Engineer: The target is a ketosteroid isomerase-like protein from Micrococcales.

Target sequence: MNTINDTLTTWADAERRCDAATTDELLTEDFLGIGPVGFQLPKGAWLQRLTDAQLHYEELSLTDVSTREYSDSALAVARLNTRGSARGNPLPTTRSTFHLVRVNDEWRIAGIQHGFIAGAPGSPVPAP

Starting minibinder, 63 residues: MKKYRPTKEQKREAFRIGRAMLAAYRRRQREAGEESPEDEREFIRMILGWLLFEMPGLLDEDD

Structure prediction before any mutation:
């Protein structure tokens, strides 16, 4: 019943609301997250981003979503559009990759990596 | 859940990266003839946003 897009939509809504409990359920226990600067965060640190009141999102949406499914794993790529802040500092729009695995017939996220988009809002890389 | 704390080395690396990004930005603006103190201050805020987005505890005191 749960699809890859269902998991991504629930994740985006949970991130927007800074809902660490819902996010915890969507992530695998060995989850690894990588921010656009390139630091690696295990699940606990990733969730702490949401609970420390550091992030505030007015908008957060996934567009240009594409998925590729391989038996019990999947790769999804989307543009992550944000309007929000980290301690009052603006957040970037990124090209984000989601690594998903099927666990007990539910798609869960095993990895997220955000990357800067040249010329996009909040990117350090100018338009080509 | 145990609170994540970046090491001193991780914090140092984060600030090194931020300085490198700012230096690259300044070079681009200078070469384009578009240097602006207001735009530079906004870019610095963007750098902080990126670092704070992905490193909880970056600005916390070390114990």

What site does the binder occupy?

Analyst: A largely nonpolar surface that includes the target's Gly35 to Phe39 stretch, a helix bearing Gln48 and Arg49, a pocket around Leu55, and loops around Pro90 and Pro124. The binder meets it with two helices and their flanking loops. All structures and binding effects here, however plausible, are computed rather than measured.

Engineer: Does the binder replacement Pro56Leu improve binding?

Analyst: No, predicted binding gets worse. Pro56, in the loop after the second helix, rests against target Leu41, Gln48 and Arg49. Leucine only grazes target Arg49, Ala86 and Arg87, and binder Trp50 loses its hydrogen bond to the backbone of target Gly122. Proline's compact ring probably suits this turn better.

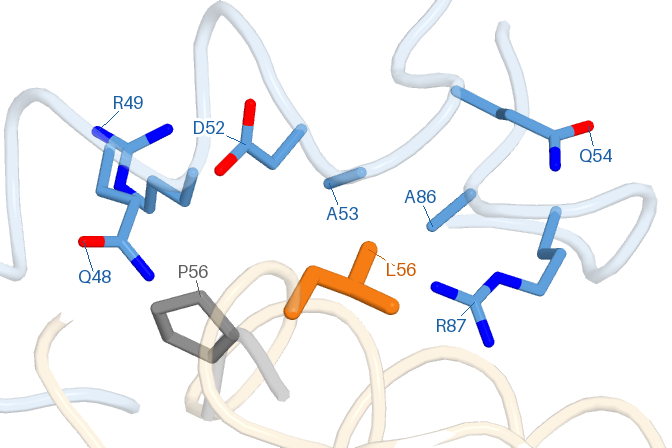
Pro56Leu, with the old side chain gray, the new one orange, and target residues including Gln48, Arg49 and Arg87 blue. In every panel, a dashed line is a polar contact in that particular model; the description keeps to bonds found in a majority of the models.

Engineer: Briefly, Pro56Phe and binding?

Analyst: It is predicted to impair it. Phenylalanine trades proline's partners for target Asp52, Leu55, Ala86 and Arg87, while binder Phe53 loses its backbone hydrogen bond to target Arg49. A larger nonpolar surface apparently cannot make up for proline's fit, so Pro56 stays.

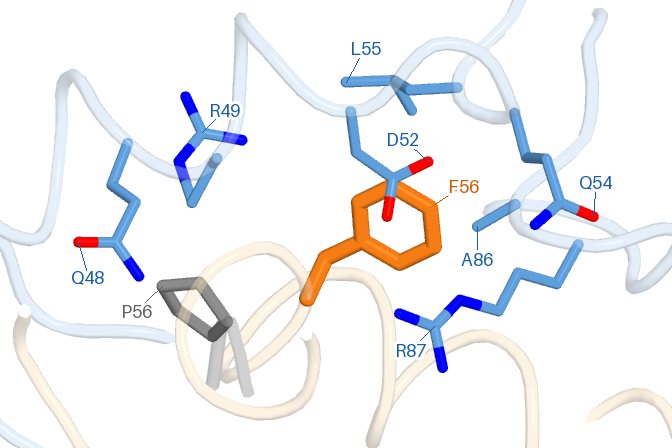
Pro56Phe beside target Arg49, Asp52, Leu55 and Arg87.

Engineer: Does the Phe53Lys candidate retain less affinity than the working design?

Analyst: No, its computed affinity is about the same. Phe53, on the second helix, sits among target Pro36, Arg49, Leu55, Leu91 and His114. Lysine still lies against Leu55 and Leu91 and forms a hydrogen bond to target Tyr57, which may offset the lost contacts and the positive charge it brings near Arg49. The working design keeps phenylalanine.

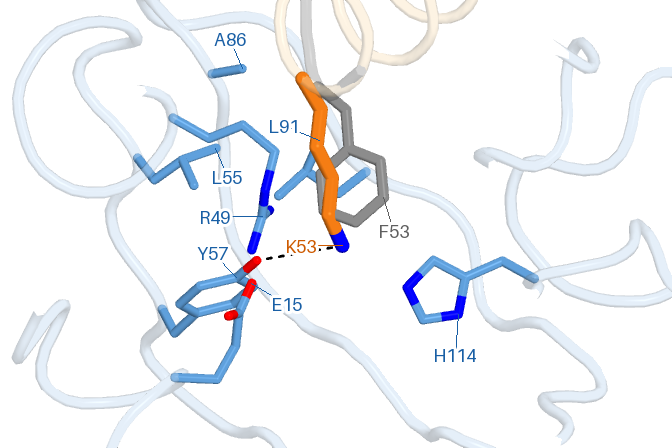
Phe53Lys among target Arg49, Leu55, Tyr57 and Leu91.

Engineer: Does Gln10Phe match, exceed or fall short of the working design's binding?

Analyst: It exceeds it in the predictions. Gln10, on the first helix, hardly reaches target Phe39, whereas phenylalanine settles against that ring, plausibly burying more nonpolar surface. Binder Met21 also gains contact with target Val37, and binder Leu52 a backbone hydrogen bond to target Gln54, though the bond from binder Trp50 to target Gly122 goes. Phe10 is carried forward.

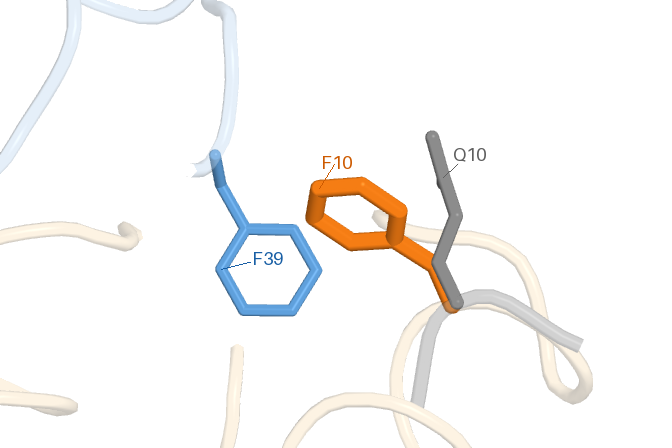
Gln10Phe beside target Phe39.

Engineer: Does Glu54Asp improve binding?

Analyst: No, it makes modelled binding worse. Glu54, on the second helix, hydrogen-bonds to the backbone of target Gly35, Val37, Gly38 and Phe39. Aspartate has the same charge but holds only Gly35. Its carboxylate seems poorly placed to engage the rest of that backbone, so charge alone is not enough.

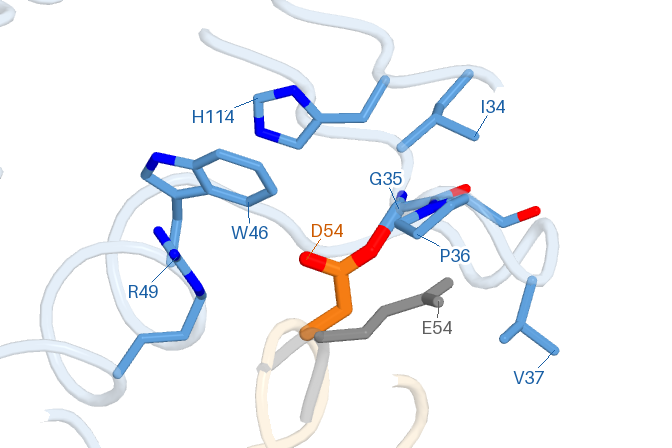
Glu54Asp near target Gly35, Pro36 and Val37.

Engineer: What does Glu54Tyr do to binding?

Analyst: It impairs predicted binding. The ring touches target Gly35, Pro36, Trp46 and His114 but makes none of glutamate's hydrogen bonds, and binder Leu52 lets go of target Gln54. Covering backbone polar groups without pairing them is likely costly. Glu54 stays.

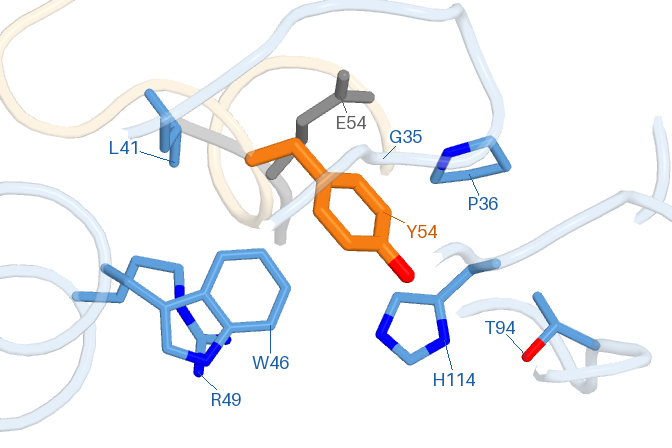
Glu54Tyr among target Gly35, Pro36, Trp46 and His114.

Engineer: Does the Trp50Ser candidate retain less affinity than the working design?

Analyst: No, it is predicted to hold more. Trp50, on the second helix, contacts target Pro92, Phe116 and Pro124. Serine keeps only Phe116, while binder Met21 picks up target Pro124. The contacts do not readily explain the gain, though removing a bulky ring may let the helices seat more comfortably. Ser50 joins Phe10 in the working design.

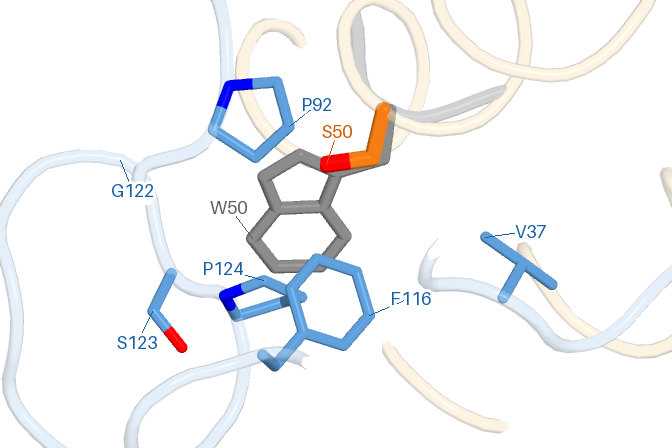
Trp50Ser near target Pro92, Phe116 and Pro124.

Engineer: Does Tyr4His match, exceed or fall short of that design?

Analyst: Its computed binding falls short. Tyr4, in the opening loop, lies on target Ala45 and makes a backbone hydrogen bond to target Gln48. Histidine keeps both and adds target Gly44, but binder Leu52 and Met55 lose their backbone hydrogen bonds to target Gln54. The smaller, more polar ring may shift how the binder sits.

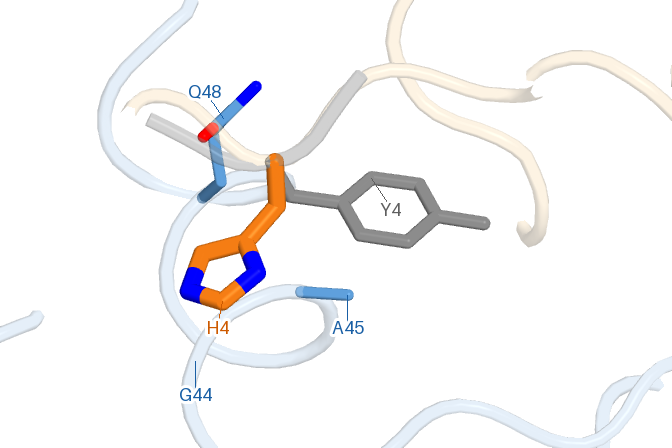
Tyr4His beside target Gly44, Ala45 and Gln48.

Engineer: Does Glu13Tyr improve binding?

Analyst: No, the predicted effect is roughly neutral. Glu13, on the first helix, already leans on target Phe39, and tyrosine does likewise. Binder Met55 gains contact with target Leu41, but with no overall benefit the replacement is left behind.

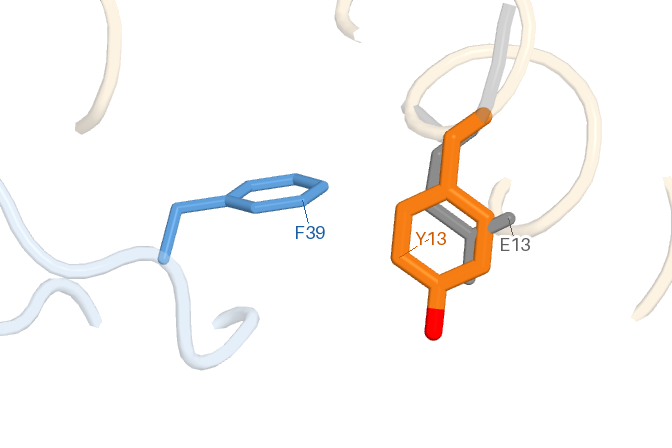
Glu13Tyr next to target Phe39.

Engineer: Briefly, Glu42Gln and binding?

Analyst: Essentially no effect is predicted. Glu42, on the second helix, merely brushes target Pro90, and glutamine finds no lasting contact. Removing a charge so peripheral probably changes little.

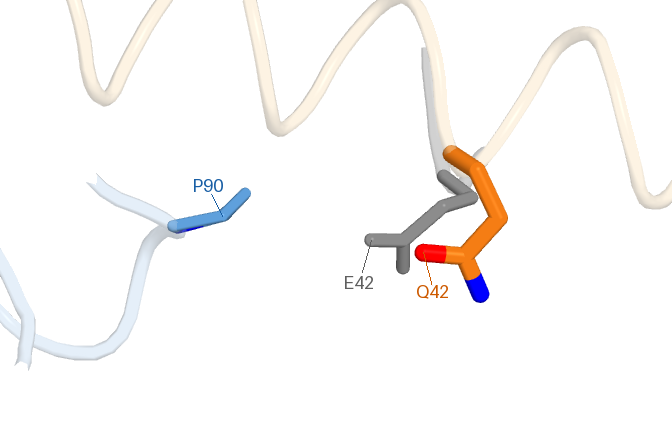
Glu42Gln with target Pro90.

Engineer: Does reversing that charge with Glu42Lys leave less affinity?

Analyst: No, expected affinity stays about level. Lysine also loses the faint touch on target Pro90 and has no stable partner. Negative, neutral and positive side chains fare alike, suggesting that this position contributes little to the interface. Glu42 remains.

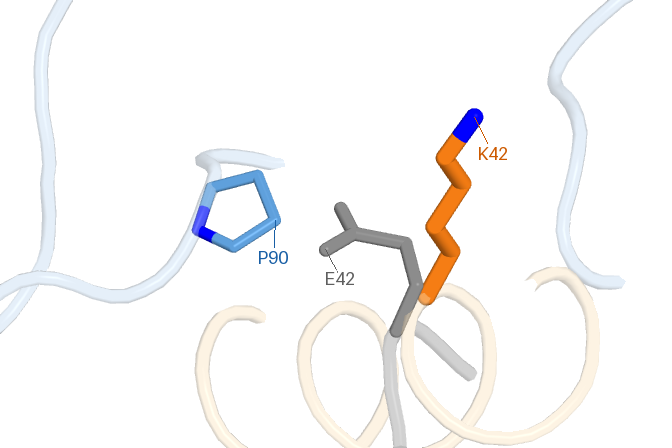
Glu42Lys with target Pro90.

Engineer: Does Glu13Lys match, exceed or fall short of the working design?

Analyst: It roughly matches its predicted binding. Lysine rests on target Phe39 as glutamate does, although binder Glu54 loses its hydrogen bond to target Gly35. The carbon portion of the side chain seems to supply what position 13 needs, whatever group it ends in. Glu13 is kept.

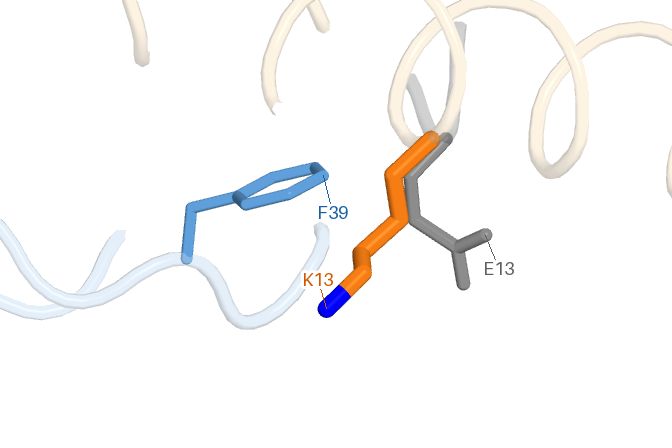
Glu13Lys beside target Phe39.

Engineer: Does Phe53Ile improve binding?

Analyst: No, predicted binding becomes far worse. In the working design, Phe53 contacts target Pro36, Leu55, Tyr57, Leu91, Pro92 and His114. Isoleucine keeps the backbone hydrogen bond to target Arg49 but no longer reaches Tyr57, Leu91 or His114, and binder Leu52 parts from target Gln54. Since lysine is tolerated in the starting design, reach into this pocket may matter more than being nonpolar, and isoleucine is short and branches near the backbone.

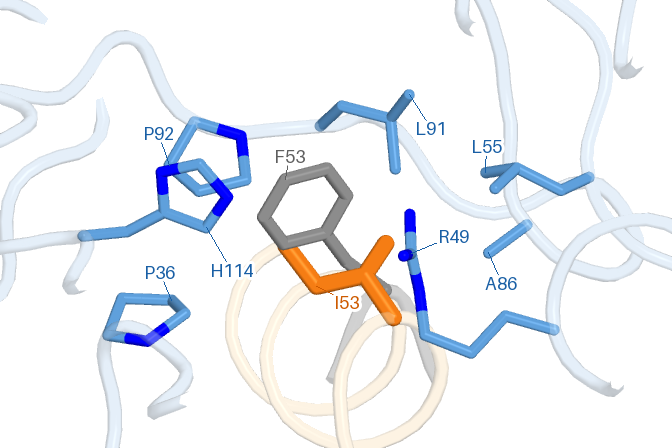
Phe53Ile among target Pro36, Leu55, Leu91, Pro92 and His114.

Engineer: What does Phe10Ile do to binding?

Analyst: It improves modelled binding. Both side chains lie against target Phe39, and elsewhere binder Glu54 loses its hydrogen bond to target Gly35, so the contacts leave the gain unexplained. Perhaps a compact aliphatic group fits that ring more easily. The working design now carries Ile10 and Ser50.

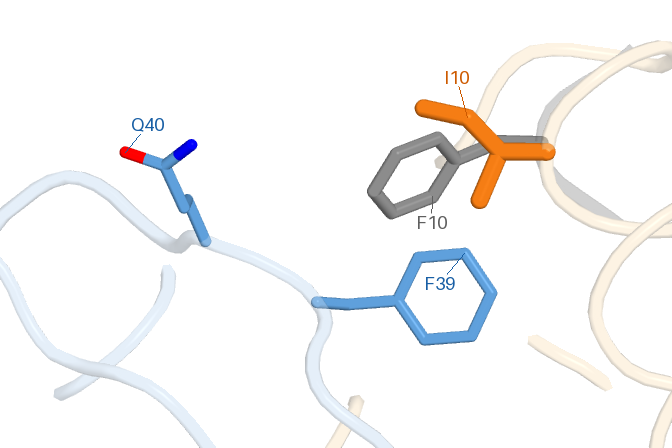
Phe10Ile beside target Phe39 and Gln40.

Engineer: Does the Arg45Phe candidate retain less affinity than that design?

Analyst: Yes, it is predicted to retain less. Arg45, on the second helix, runs along target Pro90 and hydrogen-bonds to the backbone of target Gly88. Phenylalanine keeps only Pro90, and the return of binder Glu54's bond to target Gly35 does not compensate. A rigid nonpolar ring may be a poor neighbour for this loop's polar backbone.

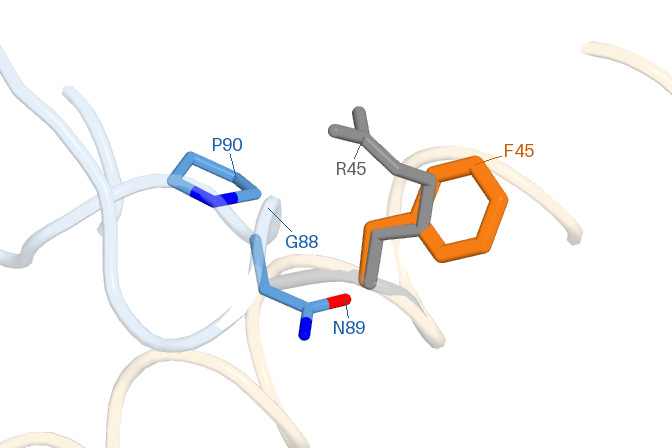
Arg45Phe beside target Gly88, Asn89 and Pro90.

Engineer: Does Tyr4Trp match, exceed or fall short of the working design?

Analyst: It about matches it in computed binding. Tryptophan preserves the contact with target Ala45 and the backbone hydrogen bond to target Gln48. Set beside histidine, this suggests that either of the larger aromatic side chains serves here. Tyr4 stays.

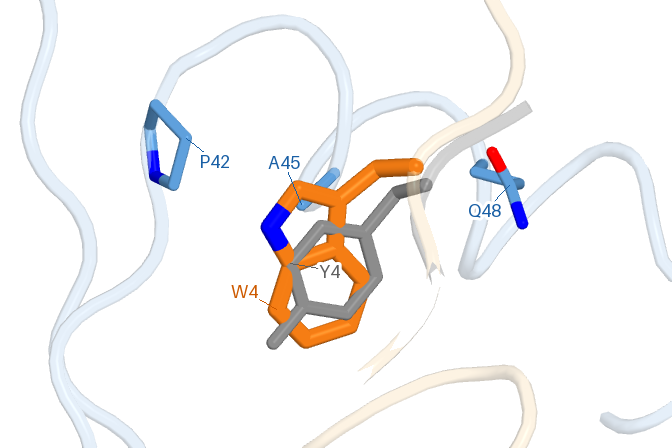
Tyr4Trp near target Pro42, Ala45 and Gln48.

Engineer: Does Arg45Gln improve binding?

Analyst: No, it is roughly neutral in the predictions. Glutamine keeps target Pro90 and loses the hydrogen bond to target Gly88, just as phenylalanine does. That bond alone therefore cannot explain phenylalanine's setback, and a flexible polar side chain is the likelier requirement. Arg45 remains.

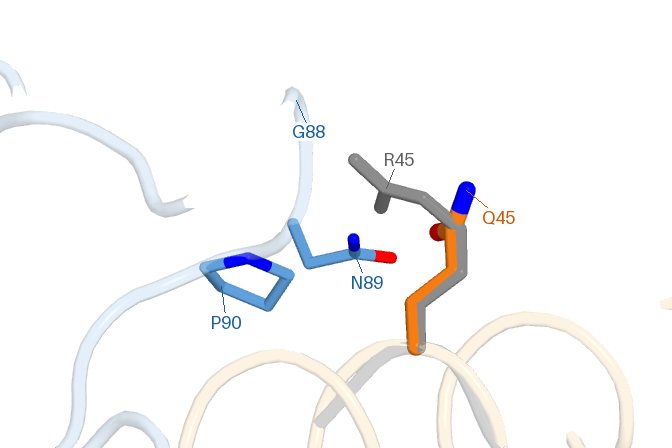
Arg45Gln alongside target Gly88, Asn89 and Pro90.

Engineer: Briefly, Gly49Tyr and binding?

Analyst: It severely impairs predicted binding. Gly49, on the second helix, skims target Ala86, Asn89, Pro90 and Pro92. With tyrosine the binder cannot be placed reliably, so its new contacts are unknown. A reasonable inference is that the helix passes too close to this loop to admit a large ring.

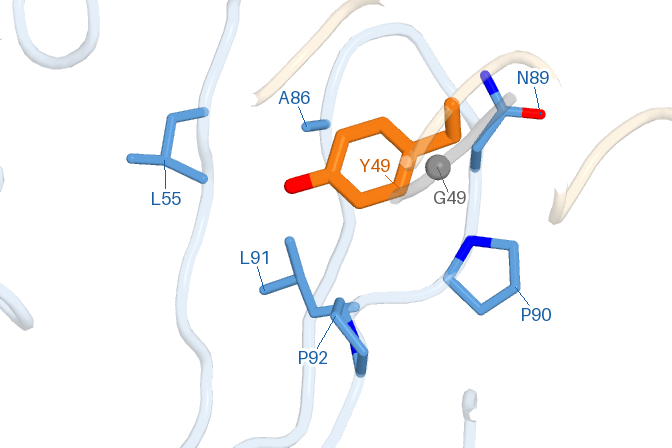
Gly49Tyr with target Ala86, Asn89, Pro90 and Pro92.

Engineer: Does the Glu54Asn candidate retain less affinity than the working design?

Analyst: No, its predicted affinity is about the same. Asparagine gives up some packing against target Val37 but preserves the hydrogen bonds to the backbone of target Val37, Gly38 and Phe39. It is uncharged and as short as aspartate, so those bonds appear to matter more than charge or length. Glu54 is kept.

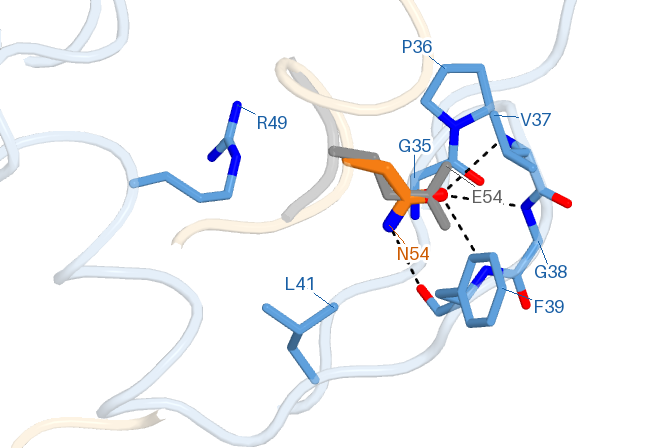
Glu54Asn beside target Gly35, Pro36, Val37, Gly38 and Phe39.

Engineer: Which design comes out best overall?

Analyst: The one carrying Gln10Ile/Trp50Ser, with position 10 reached by way of phenylalanine. Its predicted binding is far better than the starting design's, and its interface is modelled with confidence.

Final sequence: MKKYRPTKEIKREAFRIGRAMLAAYRRRQREAGEESPEDEREFIRMILGSLLFEMPGLLDEDD

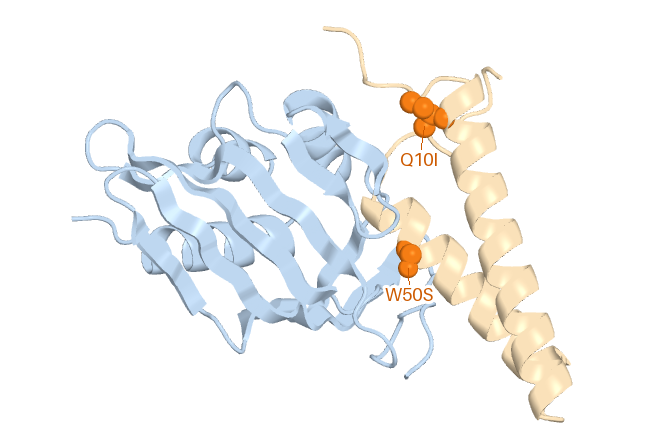
The whole final complex, with the target pale blue, the binder pale orange, and the Gln10Ile/Trp50Ser side chains as orange spheres.

Engineer: What does this target want from a binder?

Analyst: The predictions favor an interface centred on binder positions 53 and 54. Position 53 needs reach into the pocket lined by target Leu55, Tyr57 and Leu91, which phenylalanine or lysine supplies. Position 54 needs to hydrogen-bond to the target backbone from Val37 to Phe39, as glutamate and asparagine do.

Around that core, they favor a nonpolar residue at binder position 10 against target Phe39, with isoleucine the best of those tried, and serine over tryptophan at 50. They also favor keeping the binder's Gly49 and Pro56, a large aromatic at 4 and a flexible polar residue at 45. Binder positions 13 and 42 tolerate either charge.

They weigh most heavily against a bulky ring at 49 and isoleucine at 53. Aspartate or tyrosine at 54, leucine or phenylalanine at 56, histidine at 4 and phenylalanine at 45 are also expected to weaken binding.